# Side-chain swaps in a minibinder for a LytTR-type protein

An isoleucine sits in a loop of the target, an HTH LytTR-type domain-containing protein from Nostocales, with an aspartate as its neighbor. Elsewhere the site presents glutamates, arginines and aromatic rings to a helical minibinder of 63 residues.

Target sequence: MYTDVRSQSFFNRISNLVLKFYDHGEYVRVCSLEGIEDNLPIVSRYELDNGLKRLTKDYGFIHIQEEHYYLNINLVKSIRRGTNIDGKPVCYAQPRFYVKGVKLEELELPIKYFPLIQKALHIKR

Starting binder: SREIERRTRGMAMPELRHATYQELSRLFRRGRIERPAARATLREIRAAESMRALLRILERLMA

Structure prediction before any mutation:
Amino acid sequence: MYTDVRSQSFFNRISNLVLKFYDHGEYVRVCSLEGIEDNLPIVSRYELDNGLKRLTKDYGFIHIQEEHYYLNINLVKSIRRGTNIDGKPVCYAQPRFYVKGVKLEELELPIKYFPLIQKALHIKR
Amino acid sequence: SREIERRTRGMAMPELRHATYQELSRLFRRGRIERPAARATLREIRAAESMRALLRILERLMA
Repeated sequence: MYTDVRSQSFFNRISNLVLKFYDHGEYVRVCSLEGIEDNLPIVSRYELDNGLKRLTKDYGFIHIQEEHYYLNINLVKSIRRGTNIDGKPVCYAQPRFYVKGVKLEELELPIKYFPLIQKALHIKR
Repeated sequence: SREIERRTRGMAMPELRHATYQELSRLFRRGRIERPAARATLREIRAAESMRALLRILERLMA
């Protein structure tokens, strides 16, 4: 799969299938709701960086800076506040259940992302 | 295990450390590990210096 992010159908496909991806500098690791994980070499850093701007601006991804990945809010069912093992506030994002026979677990995120994700979930309605 | 190998294939060390932490967090939220043990395991995750060390922790958490 190319990292060519210029086509509308590519963006629509990514927004419907890819839950998150990691930018490792030399490759991108994509993680889908179907449980498929692929390493995709970066052919053009410039085109990928421009595509990432499009994904975050127009296609419902947010950059989780602390963990160096991008999360697809279109595939998040709900978000809640909670506390972590150290007793510090966090939030938990529940992915939508897409994969037959596999229930995806909540993702723990830094609390600063709670207002952004909550607002985005309300706008989608 | 084979499931762990499938789920972690292609991960770099920071991603595996985060995935291992997420599994620990899940067990803690579900009451499968108490806070003192969870904190001890969290220290092991933070201190791990190799993929092998992280995978051993993850296997233990998923057993």

All structures here, and every gain, loss or tie, are computational estimates rather than measurements. Each design is built on the best design so far and compared with it. Swaps always refer to binder residues.

## Design 1: E15Q

Problem: Binder E15, in helix 2, touches target Y22, hydrogen-bonds to target H24 and forms a salt bridge with target R29. What does glutamine do here?

Solution: The calculation disfavors it, and the starting binder stays. Q15 touches only target H68. Removing the charge probably releases an anchor.

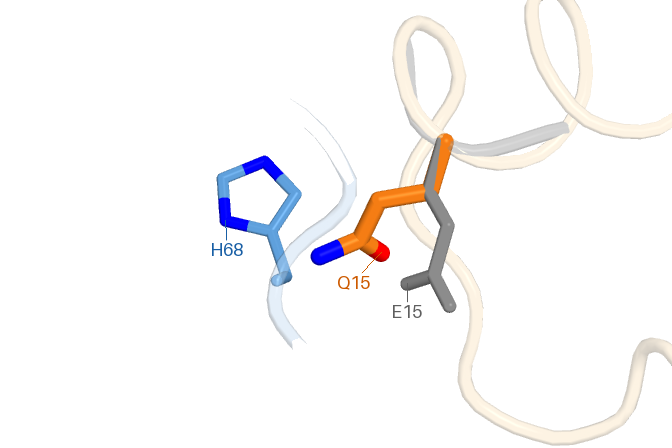
E15Q near target H68, with the old binder overlaid on the new pose; close-ups show old side chains gray, new ones orange and target residues blue. Here and below, any dashes link polar atoms that lie close in one sampled model; the description keeps to bonds found in a majority of the models.

## Design 2: L42K

Problem: Binder L42, in helix 3, rests against target I85. How does lysine compare?

Solution: It is superior by the score and is carried forward. K42 forms a salt bridge with target D86, while binder R46 loses its own. Position 42 may be the better place from which to reach that acid.

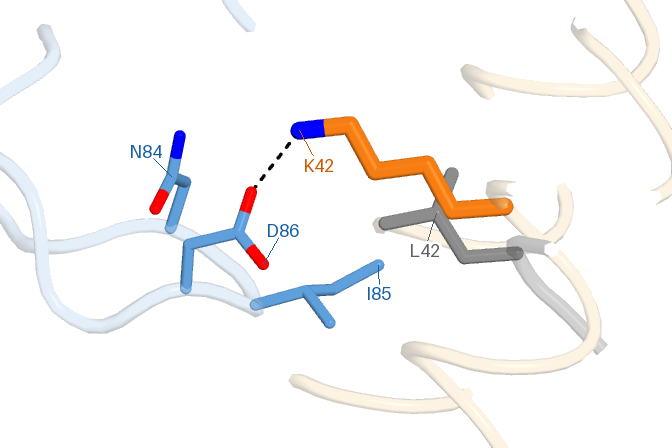
L42K beside target N84, I85 and D86.

## Design 3: E15Q

Problem: With K42 present, binder E15 still engages target Y22, H24 and R29. What does glutamine do now?

Solution: It is predicted to destabilize the complex greatly and is dropped. Q15 lies against target Y22 and H24, but the hydrogen bond and salt bridge vanish, again suggesting that the charge matters.

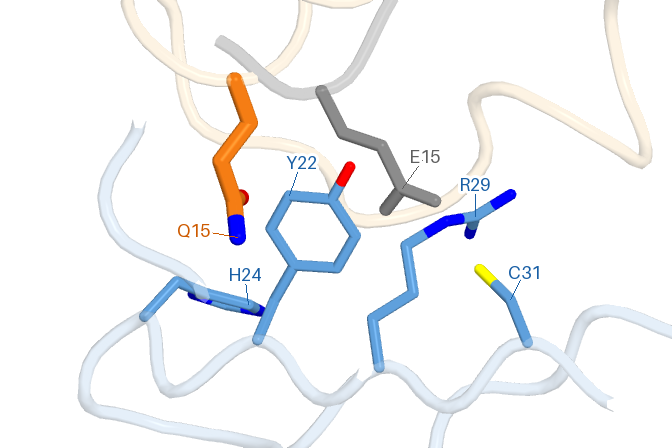
E15Q with target Y22, H24, R29 and C31.

## Design 4: R39E

Problem: Binder R39, in helix 3, touches target I85 and pairs with target D86. What follows from reversing its charge?

Solution: The design is inferior by the score and is set aside. E39 places a negative charge near target D86, so repulsion likely replaces attraction.

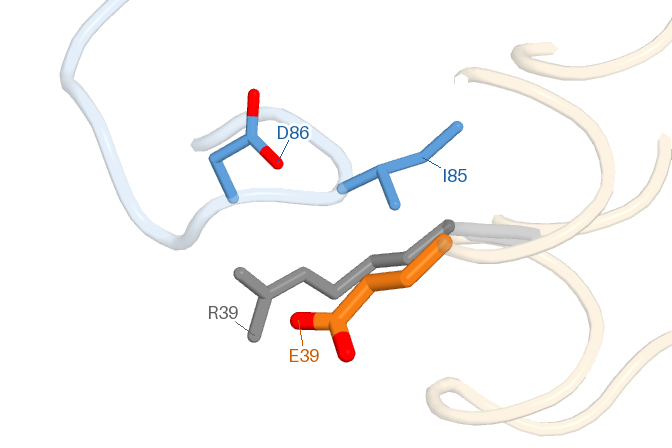
R39E next to target I85 and D86.

## Design 5: H18S

Problem: Binder H18, in helix 2, lies against target E67 and Y69. How does a small serine fare?

Solution: The score is essentially unchanged, so H18 stays. S18 hydrogen-bonds to target E67, which may offset the lost ring contacts.

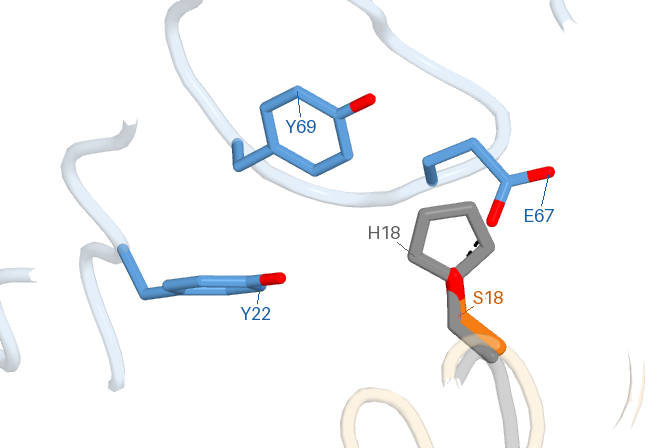
H18S among target Y22, E67 and Y69.

## Design 6: A12E, E15K, L24Y, R39M

Problem: Binder A12, in a loop, touches target H24, and E15 pairs with target R29. Binder L24 (helix 2) and R39 touch target I85, with R39 also bridging to D86. What do these swaps do together?

Solution: The calculation strongly disfavors them and cannot place the binder reliably, so none is kept. K15 would face a positive arginine and M39 cannot form a salt bridge, but no swap can be blamed alone.

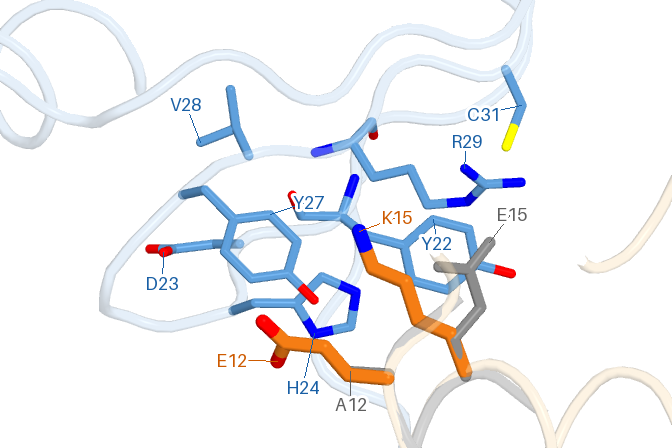
E15K and A12E overlaid on the earlier pose, near target Y22, H24, Y27 and R29.

## Design 7: R30A

Problem: Binder R30, in helix 2, forms a salt bridge with target E105. What happens on trimming it to alanine?

Solution: The calculation rates the two about equal, and R30 remains. A30 has no consistent partner on the target, so the bridge seems to contribute little.

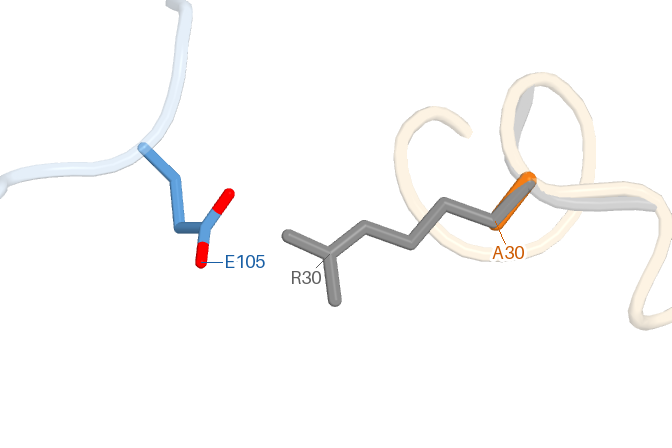
R30A opposite target E105.

## Design 8: E15Q, R26F

Problem: Binder E15 pairs with target R29, while binder R26, in helix 2, leans on target E105. How do glutamine and phenylalanine perform together?

Solution: The pair is inferior by the score and is discarded. F26 keeps the E105 contact, and Q15 touches target Y22 and hydrogen-bonds to target H24 and R29. The missing salt bridge is the likely cost, as in the earlier E15Q designs.

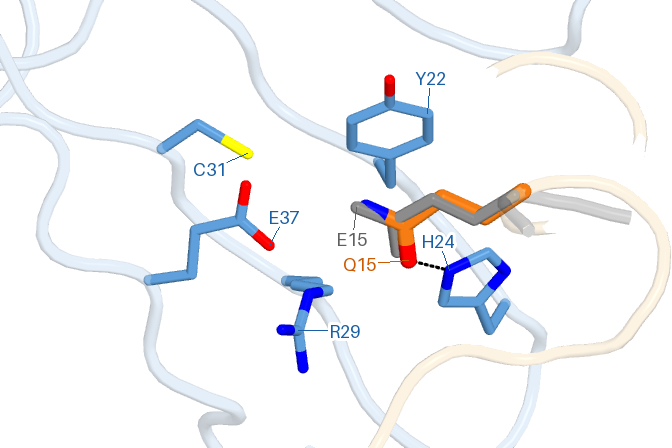
E15Q with target Y22, H24, R29 and E37.

## Design 9: G10E, M11E

Problem: In the binder loop, G10 makes a backbone hydrogen bond to target N39, and M11 grazes target Y27 and R29. What is the effect of glutamate at both?

Solution: A large destabilization of the complex is predicted, and both swaps are dropped. With no dependable binding geometry, contacts cannot explain the result. The loop may need glycine's flexibility or may tolerate added negative charge poorly.

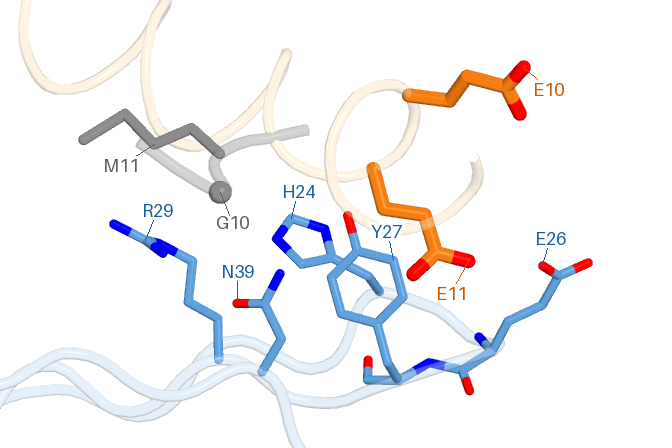
G10E and M11E overlaid on the earlier pose, near target E26, Y27, R29 and N39.

## Design 10: R30Y

Problem: Binder R30 is still paired with target E105. How does tyrosine compare?

Solution: The score hardly moves, and R30 is retained. Y30 hydrogen-bonds to target E105. Since alanine also ties, this position appears permissive.

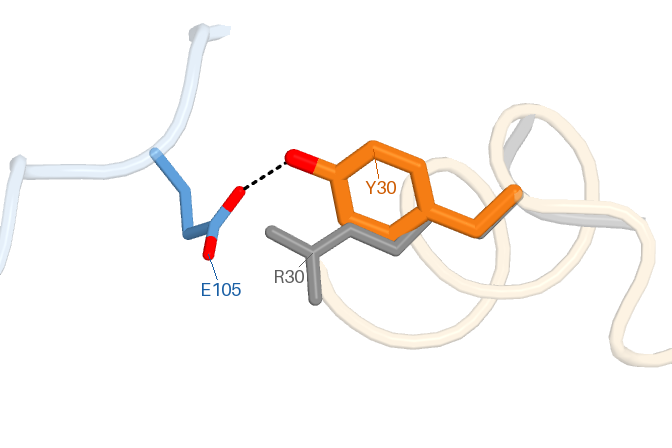
R30Y facing target E105.

## Design 11: G10Y, Q22W, F28T, R39E

Problem: Binder G10 bonds to target N39. In helix 2, binder Q22 touches target L107 and E108 and hydrogen-bonds to the E108 backbone. Binder F28 and R39 touch target I85, and R39 pairs with D86. What does this combination do?

Solution: It is far inferior by the score and is not kept. The binder's placement becomes uncertain. R39E is unfavorable alone, and bulkier side chains at 10 and 22 or less cover for target I85 could add to the loss.

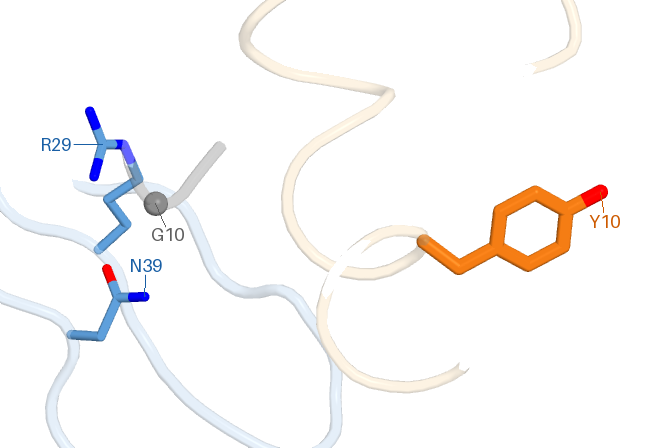
G10Y overlaid on the earlier pose, near target R29 and N39.

## Design 12: R29F

Problem: Binder R29, in helix 2, rests on target Y92 and bonds to both the side chain and backbone of target E106, but sits near the positive target R80. How does phenylalanine fare?

Solution: The calculation heavily disfavors it, so arginine stays. F29 touches target N84 instead of Y92, while binder Q22 loses target E108 and binder R39 leaves target I85. The rigid ring may fit poorly and shift the binder.

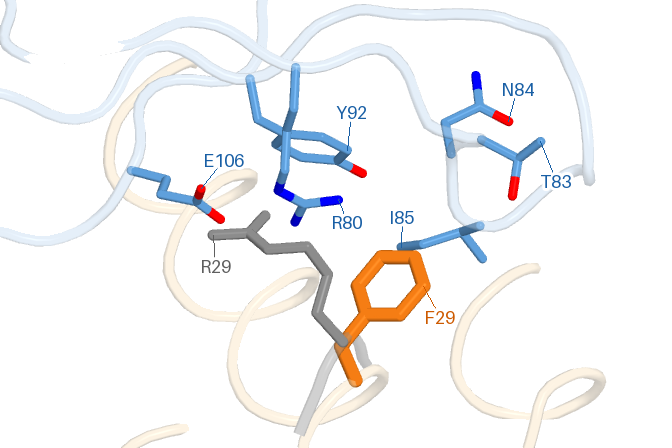
R29F among target R80, N84, Y92 and E106.

## Design 13: H18F, Y21K, R29M, R30K

Problem: Along binder helix 2, H18 touches target E67 and Y69, and Y21 touches target I85 and hydrogen-bonds to E108. Binder R29 engages target Y92 and E106, and R30 pairs with E105. What results from these swaps?

Solution: They are predicted to destabilize the complex substantially and are abandoned. F18 adds a contact with target L107, K21 pairs with target E67, M29 keeps target Y92, and K30 finds no lasting partner. Losing Y21's hold on target I85 and E108 is a plausible cause, though it is not isolated.

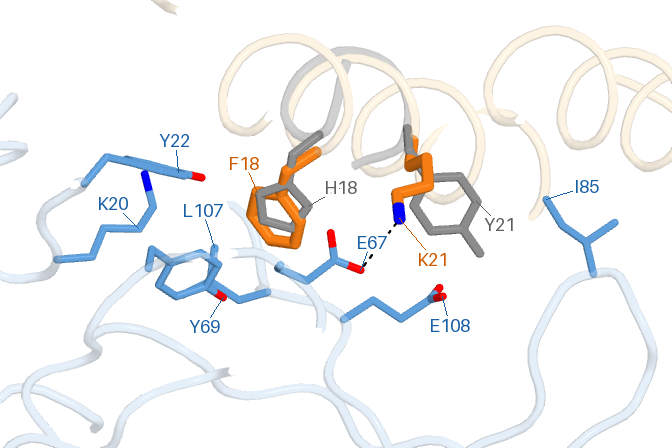
H18F and Y21K with target E67, Y69, I85, L107 and E108.

## Design 14: S25N

Problem: Binder S25, in helix 2, hydrogen-bonds to target E108. What does asparagine do in its place?

Solution: By the score it is much inferior, and serine stays. The modelled arrangement is too uncertain to give new contacts. Asparagine can also donate hydrogen bonds, so its extra size or poorer fit to a helix may be responsible.

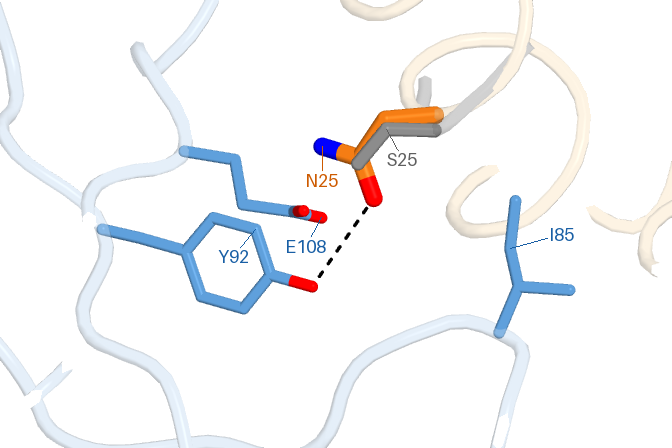
S25N near target I85, Y92 and E108.

## Design 15: A38E

Problem: Binder A38, in helix 3, sits against target I85. How does glutamate compare?

Solution: It is sharply disfavored by the calculation and is dropped. No trustworthy placement emerges. A longer, charged side chain would plausibly crowd the nonpolar target I85 and repel neighboring D86.

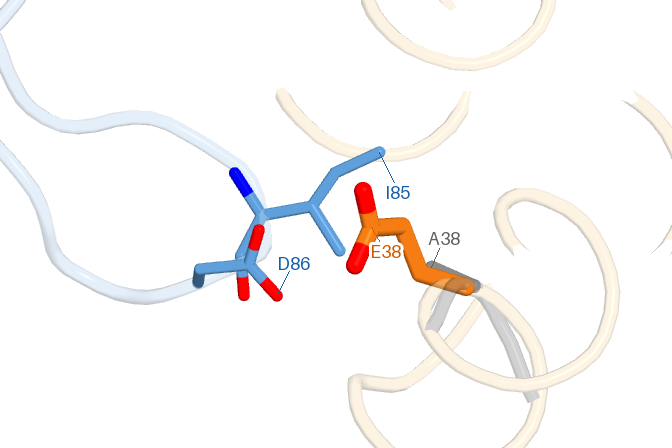
A38E overlaid on the earlier pose, beside target I85 and D86.

## Design 16: H18S, E23R, R26F, R29V

Problem: In binder helix 2, H18 touches target E67 and Y69, E23 has no regular partner, R26 leans on target E105, and R29 engages target Y92 and E106 near R80. What is the combined effect?

Solution: The set is predicted to stabilize the complex and becomes the best design so far. S18 hydrogen-bonds to target E67. R23 takes over the salt bridge to target E105 from binder R30, and F26 lies against that same glutamate. V29 keeps target Y92 without bringing a positive charge near R80. The new bridge and reduced repulsion may both help, but the credit cannot be divided.

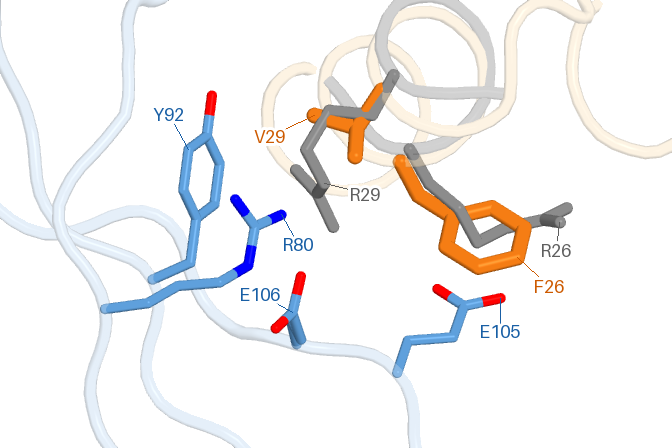
R29V and R26F with target R80, Y92, E105 and E106.

## Design 17: G10W, E15L, Q22Y, L24V

Problem: Binder G10 now makes a backbone hydrogen bond to target Y27. Binder E15 pairs with target R29, Q22 bonds to the target E108 backbone, and L24 touches target I85. How do these replacements fare?

Solution: The design is greatly inferior by the score, lacks a well-defined binding mode and is set aside. L15 cannot form the salt bridge, which fits the earlier results, but any of the swaps may contribute.

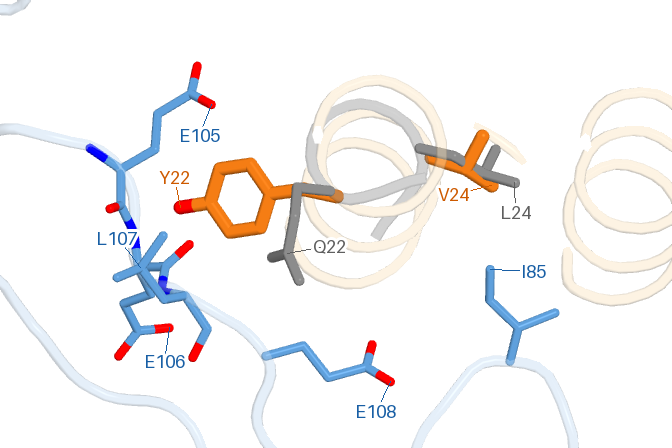
Q22Y and L24V overlaid on the earlier pose, near target I85, L107 and E108.

## Design 18: A12P, V29A

Problem: Binder A12 only brushes target H24 and Y27, and binder V29 rests on target Y92. What do proline and alanine do?

Solution: The calculation favors the pair, and both are kept. P12 settles against target H24, and A29 still reaches target Y92. Proline may stiffen the loop, and alanine suits a helix better than valine, though neither swap is tested alone.

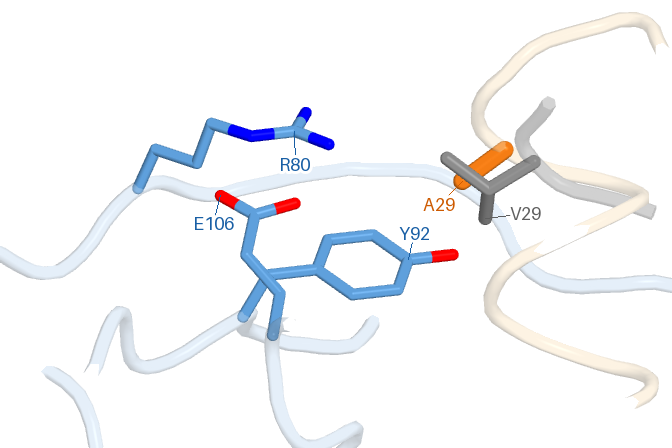
V29A with target R80, Y92 and E106.

## The resulting binder

Design 18 is the best overall, far superior to the start by the score, and its interface is predicted with confidence. It carries A12P, H18S, E23R, R26F, R29A and L42K.

Final binder: SREIERRTRGMPMPELRSATYQRLSFLFARGRIERPAARATKREIRAAESMRALLRILERLMA

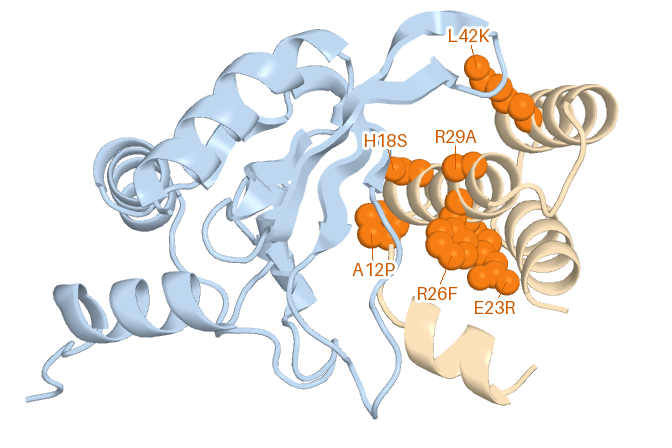
The whole final complex, with the target pale blue, the binder pale orange and side chains that differ from the start as orange spheres.

## What the target wants from a binder

The predictions favor glutamate at binder position 15, paired with target R29 and hydrogen-bonded to target H24. Even the similar but neutral glutamine is disfavored.

Around target I85, they favor nonpolar contact from binder L24, F28 and a small A38. Positive side chains at binder 39 and 42 suit the neighboring target D86, and glutamate at 38 or 39 is best avoided.

Target E108 is held by hydrogen bonds from binder Y21, Q22 and S25. The calculation prefers serine to asparagine at 25, while 21 and 22 are changed only in unfavorable combinations.

Opposite target Y92, the favored designs end up with a small nonpolar residue at binder 29, and phenylalanine there is strongly disfavored. Binder R23 and F26 at target E105, and P12 at target H24, are supported only as parts of groups. Binder position 30 tolerates alanine or tyrosine, and 18 accepts histidine or serine. Every design that replaces binder G10 fares far worse, always alongside other swaps, so the predictions cautiously favor keeping that glycine.